# Fitting an antibody to a RES domain protein

The target is a RES domain-containing protein from a Gemmatimonadota bacterium. Its binding site is an arginine-rich surface made mostly of loops, with contributions from helices and strands.

Target sequence: MVSTPDQVLELWRVFPWDESAKTGARFSPSHIPPPTGRGRFDLPREISHVLYLAESPEHAVAEMIQPWRGRGLSAAHLRRATHPLALVRVTADISGTSVADLCDPEVLVNTGVAPDRSASRHRDVTQPLARRVWDRGFAGLRWWSSFWGDWHTCTLFTSRAAAGMSFGEPERLAITHAAVTGAAEWLGIELL

The binder is an antibody Fv, numbered sequentially along each chain. Its starting sequences are: VH: EVQLVQSGAEVKKPGESLKISCKGSGYNFIGFDIGWVRQMPGKGLEWMGIIDPRDSITRYSPSFQGQVTISADKSITTAYLQWSSLKASDTAMYYCARDFSNDQMLLMLLWGQGTLVTVSS VL: DIVMTQTPLSSPVTLGQPASISCRSSQSFEPESEFLQLSWLQQRPGQPPRLLIYEVDVLDSGVPDRFSGSGAGTDFTLKISRVEAEDVGVYYCMQAGKEPYTFGGGTKVEIK

Every structure and outcome here is computed, not measured. Each mutant is built on and compared with the reference, meaning the best design so far.

## Heavy-chain contacts at target P67, R121 and H122

Would you keep or drop the heavy-chain L107K mutant?

Result: Drop it; predicted binding suffers. This CDR-H3 leucine rests against target P67, and a charged lysine probably suits that nonpolar ring poorly. The mutant yields no reliable model of the complex, so its contacts are unknown.

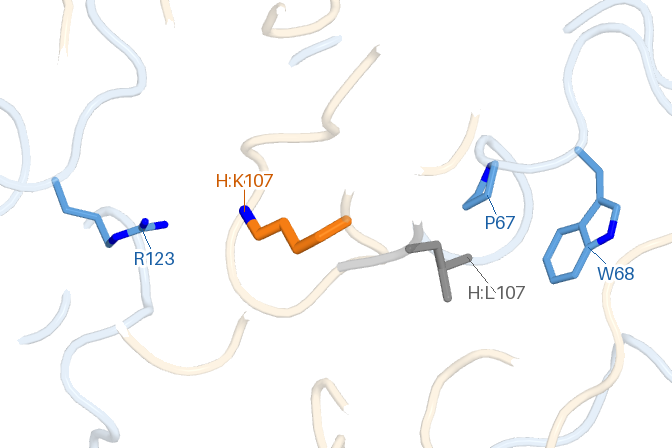
Heavy-chain L107K, with the old side chain gray, the new one orange, and target P67, W68 and R123 blue. Only one of the repeated predictions is pictured each time, with dashes for its possible hydrogen bonds; the text counts only contacts that most of the models share.

Does heavy-chain D52W make the binder stickier?

Result: No, it is predicted to be less sticky. The CDR-H2 aspartate forms a salt bridge with target R121, which a bulky, neutral tryptophan cannot do. That is a plausible cause, though the mutant cannot be placed with confidence.

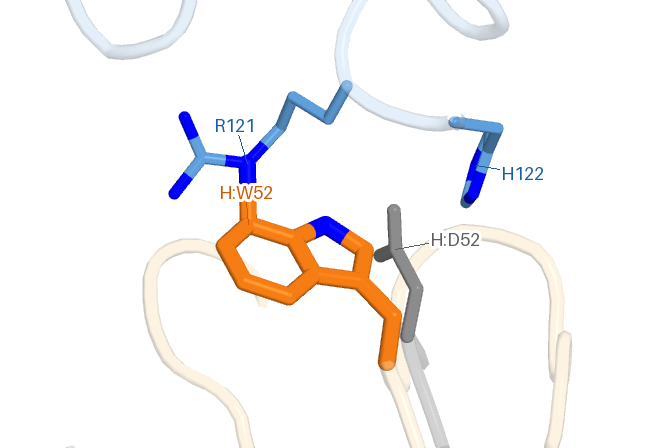
Heavy-chain D52W beside target R121 and H122.

Would heavy-chain D33Y and I57S hurt the binder's grip?

Result: Yes, they are expected to weaken it. Heavy-chain D33 also pairs with target R121, while I57 lies against target H122. The replacements remove both a charge and nonpolar surface, and without a trustworthy model or separate mutants, neither can take the blame.

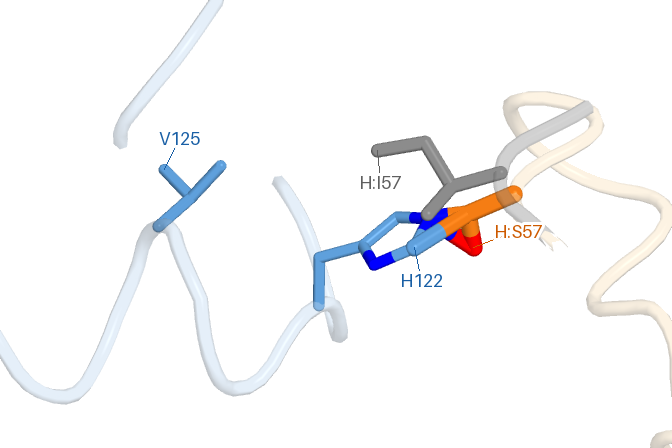
Heavy-chain I57S beside target H122 and V125.

## CDR-H3 and the light-chain loops

What do heavy-chain Q104F and light-chain V58N do to binding?

Result: They strengthen predicted binding, and this mutant becomes the reference. Where the CDR-H3 glutamine only grazes target M64, phenylalanine settles against E63 and M64, perhaps filling the space better. Light-chain position 58 stays in marginal contact, and heavy-chain V2 gains contact with target G70. Either replacement could be responsible.

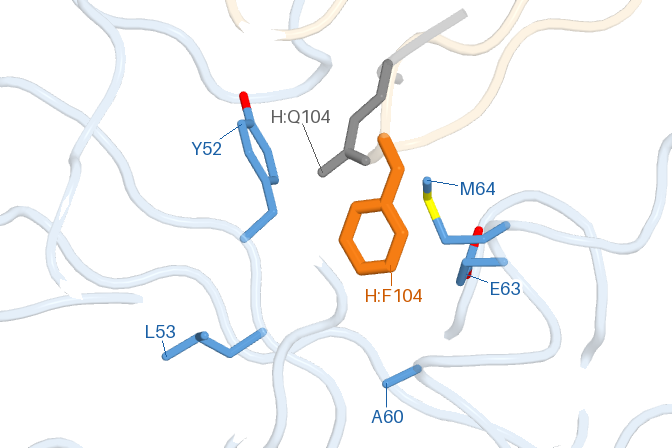
Heavy-chain Q104F with target Y52, E63 and M64.

Is heavy-chain D103W likely to strengthen binding?

Result: No, it is predicted to weaken it. In this reference the aspartate only brushes target R40 and Y52. Tryptophan presses against target Y52, E63 and T153, but light-chain F35 loses target P16. The added packing may not repay the loss of a negative charge near R40.

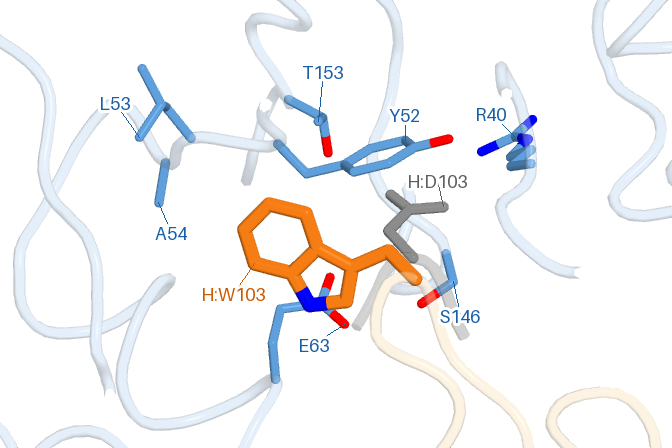
Heavy-chain D103W among target R40, Y52, E63 and T153.

Would you keep or drop the mutant with light-chain D57S and G97E?

Result: Keep it; predicted binding improves greatly, making this the reference. In CDR-L3, glycine hardly reaches target R38, whereas glutamate lies against it and forms a salt bridge. In CDR-L2, serine loosens the contact with target T82. The new charge pair is an appealing explanation, but the replacements arrive together.

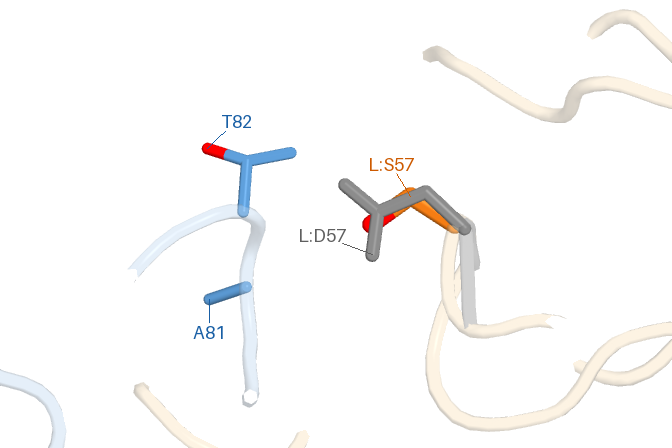
Light-chain D57S beside target A81 and T82.

Do heavy-chain F104H and light-chain S33A make the binder stickier?

Result: No, it is modelled as about equally sticky, so the reference stays. Histidine retains target M64 but gives up Y52 and E63. Light-chain position 33 hydrogen-bonds to target R26 through its backbone, which alanine does too.

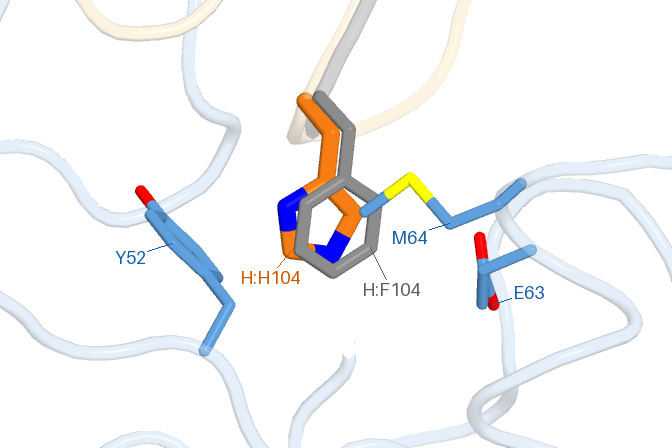
Heavy-chain F104H with target Y52, E63 and M64.

## CDR-H1, CDR-H3 and CDR-L2

Would heavy-chain G31N hurt the grip?

Result: No, computed binding holds steady. This CDR-H1 position trades a faint contact with target Q66 for one with R69. Heavy-chain R98 loses a hydrogen bond to the backbone of target P67, at no evident cost.

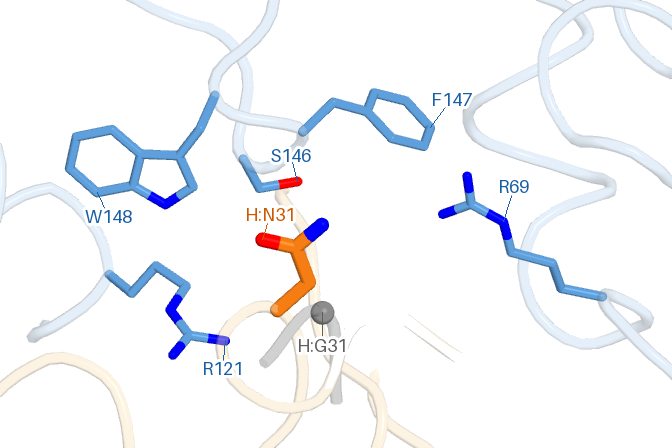
Heavy-chain G31N near target R69, R121 and F147.

What do heavy-chain F104L and light-chain S61G do to binding?

Result: Nothing notable, the models predict. Leucine lacks the ring's packing against target Y52, E63 and M64, though its backbone hydrogen-bonds to target R38. The CDR-L2 serine only skims target R71 and H77, so glycine probably has little to lose.

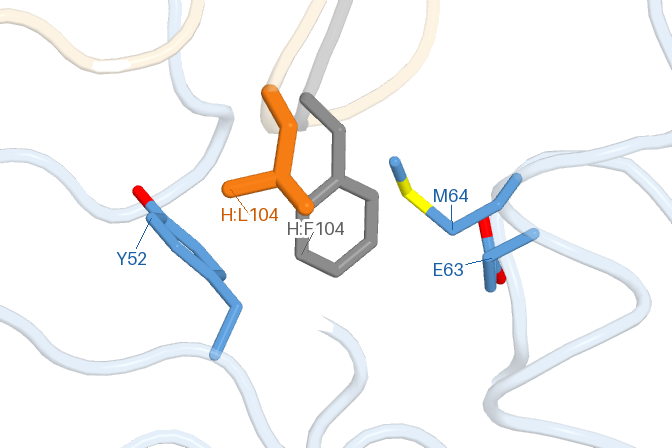
Heavy-chain F104L beside target Y52, E63 and M64.

Are heavy-chain G31F and F104H likely to strengthen binding?

Result: No, the prediction is neutral. The new phenylalanine reaches target R69 and F147, while histidine again holds only target M64. A gain and a loss may cancel, or both may be small.

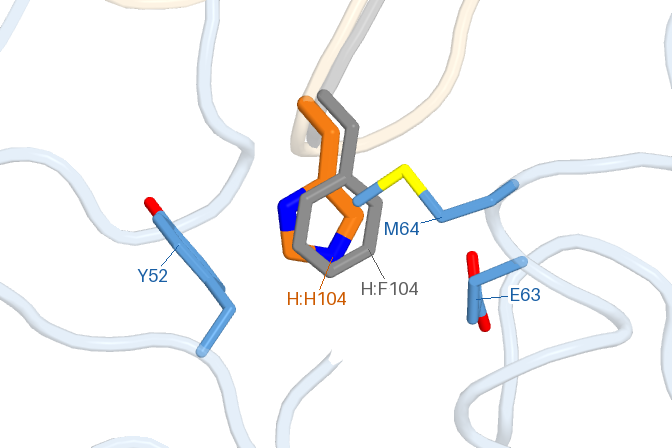
Heavy-chain F104H next to target Y52, E63 and M64.

Would you keep or drop light-chain S61L?

Result: Either way; predicted binding doesn't shift, and the reference retains serine. Leucine turns a glancing contact into packing against target H77 and L192, while light-chain E32 loses its packing against target H31. Extra nonpolar surface here seems to bring no net benefit.

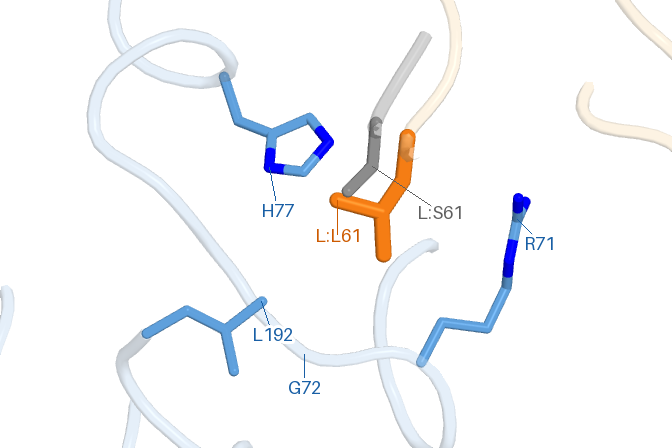
Light-chain S61L with target R71, H77 and L192.

Does heavy-chain D99T make the binder stickier?

Result: Yes, it is predicted to be stickier and becomes the reference. Neither residue at this CDR-H3 position touches the target consistently, so direct contacts do not explain the gain. Elsewhere, target H31 gains a hydrogen bond with light-chain E34 and loses packing with light-chain E32.

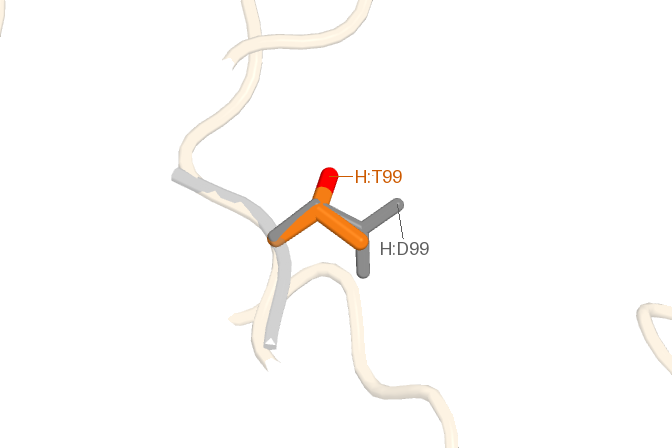
Heavy-chain D99T, with no target residue close enough to draw.

## Around the target's arginines

Would heavy-chain L109Y and light-chain S33W hurt the grip?

Result: No, binding is expected to hold steady. Tyrosine preserves the leucine's contact with target P67, hydrogen-bonds to its backbone and reaches target R71. Tryptophan keeps the bond to target R26 and adds contacts along P34, P35 and T36. Losses elsewhere, including the backbone bond from heavy-chain F104 to target R38, may offset these additions.

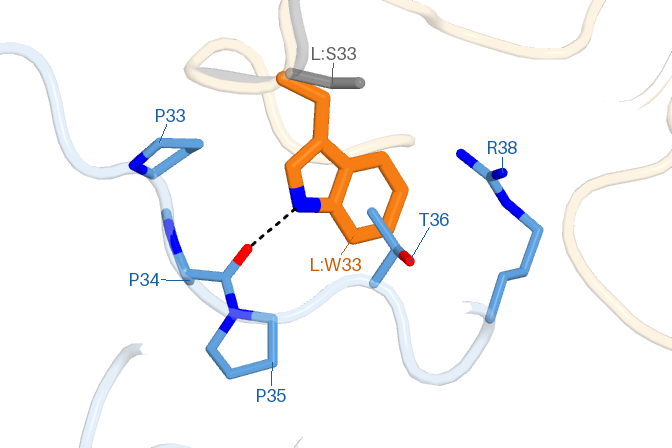
Light-chain S33W alongside target P34, P35 and T36.

What do heavy-chain F32R and light-chain Y54N do to binding?

Result: They weaken predicted binding. Arginine replaces a loosely engaged CDR-H1 ring and hydrogen-bonds to target Q66, but brings positive charge close to target R69. In the light-chain framework, asparagine forfeits the tyrosine's packing against target W68 and R80. Repulsion, lost packing or both could be the cause.

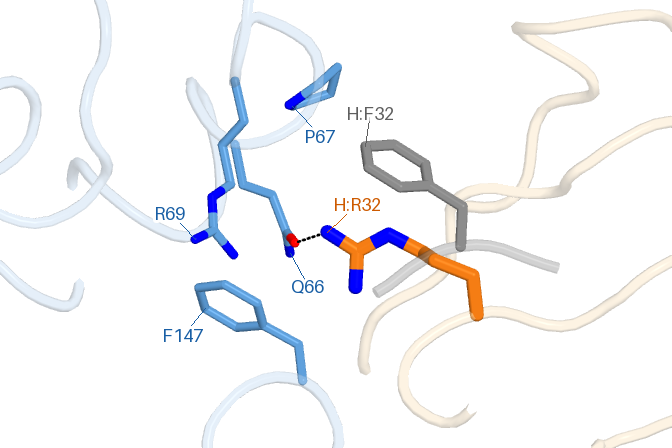
Heavy-chain F32R near target Q66, P67 and R69.

Are light-chain S33E and D60Q likely to strengthen binding?

Result: No, the computed effect is neutral. Glutamate keeps the backbone bond to target R26, touches T36 and forms a salt bridge with R38. Glutamine gives up the aspartate's bridge to target R71, so one charge pair may compensate for the other.

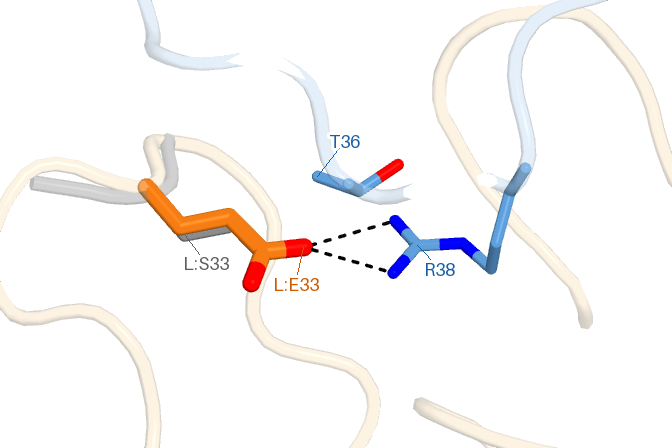
Light-chain S33E beside target T36 and R38.

Would you keep or drop the mutant with light-chain E55H and S61E?

Result: Either way; modelled binding stays level. Histidine still lies against target R80, with a hydrogen bond that may stand in for the salt bridge. Light-chain position 61 exchanges a hydrogen bond to target H77 for packing against it.

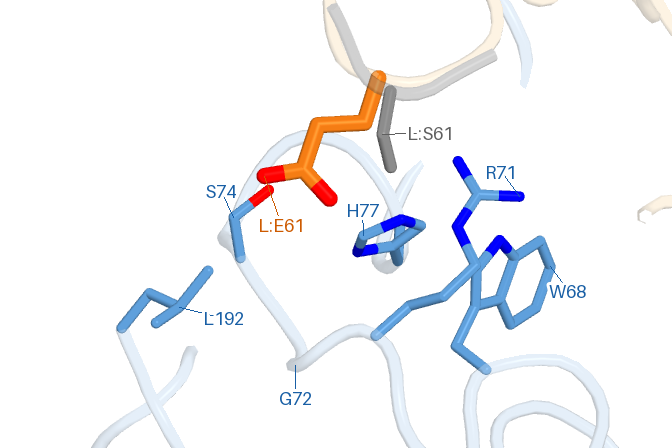
Light-chain S61E among target W68, R71 and H77.

Do heavy-chain N28S and light-chain S57D make the binder stickier?

Result: No, it is predicted to be about equally sticky. Heavy-chain position 28 only grazes target R69 either way, and the restored aspartate sits more closely against target A81. Since undoing D57S has no apparent cost here, light-chain G97E probably drives the earlier large gain, although N28S keeps this from being a clean test.

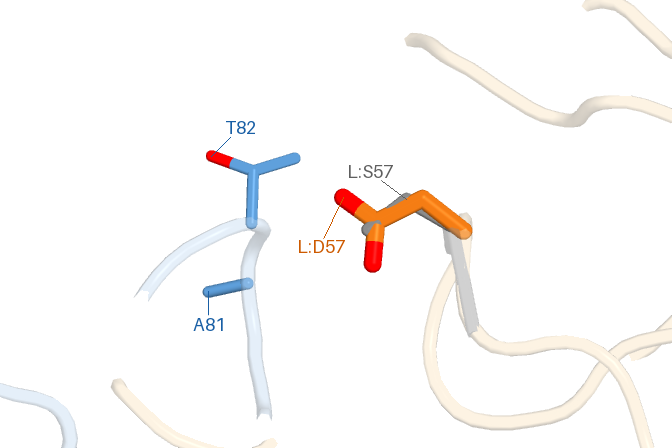
Light-chain S57D next to target A81 and T82.

## The whole interface

The best design carries heavy-chain D99T and Q104F with light-chain D57S, V58N and G97E. It is predicted to bind far better than the start, through a confidently modelled interface.

Final sequences: VH: EVQLVQSGAEVKKPGESLKISCKGSGYNFIGFDIGWVRQMPGKGLEWMGIIDPRDSITRYSPSFQGQVTISADKSITTAYLQWSSLKASDTAMYYCARTFSNDFMLLMLLWGQGTLVTVSS VL: DIVMTQTPLSSPVTLGQPASISCRSSQSFEPESEFLQLSWLQQRPGQPPRLLIYEVSNLDSGVPDRFSGSGAGTDFTLKISRVEAEDVGVYYCMQAEKEPYTFGGGTKVEIK

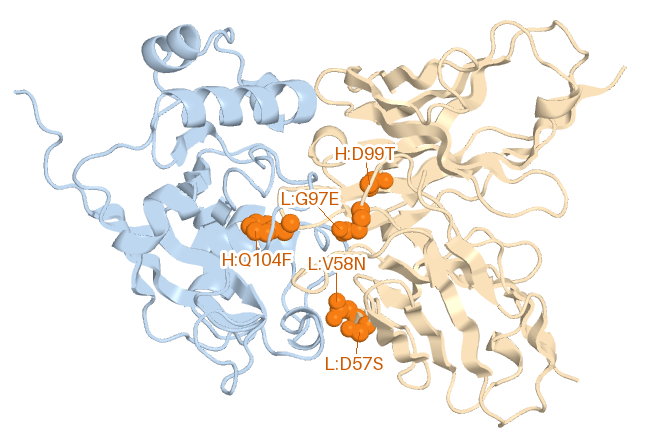
The final complex, with the target pale blue, the binder pale orange and side chains that differ from the start as orange spheres.

The predictions favor acidic side chains facing particular target arginines: heavy-chain D33 and D52 at R121, heavy-chain D103 at R40, and light-chain E97 at R38. Not every salt bridge seems essential, since paired mutants lose those of light-chain E55 and D60 without a net penalty.

They also favor nonpolar or aromatic packing, with heavy-chain L107 on target P67 and probably light-chain Y54 on target W68 and R80. Heavy-chain F104 fits against target M64, though mutants with histidine or leucine there fare similarly. Heavy-chain position 99 does better with threonine than aspartate, while heavy-chain position 31 and light-chain positions 33 and 61 accept varied side chains.

The models argue against tryptophan in place of heavy-chain D52 or D103, lysine against target P67, and possibly positive charge beside target R69. Added contact alone is a poor guide to predicted binding on this surface.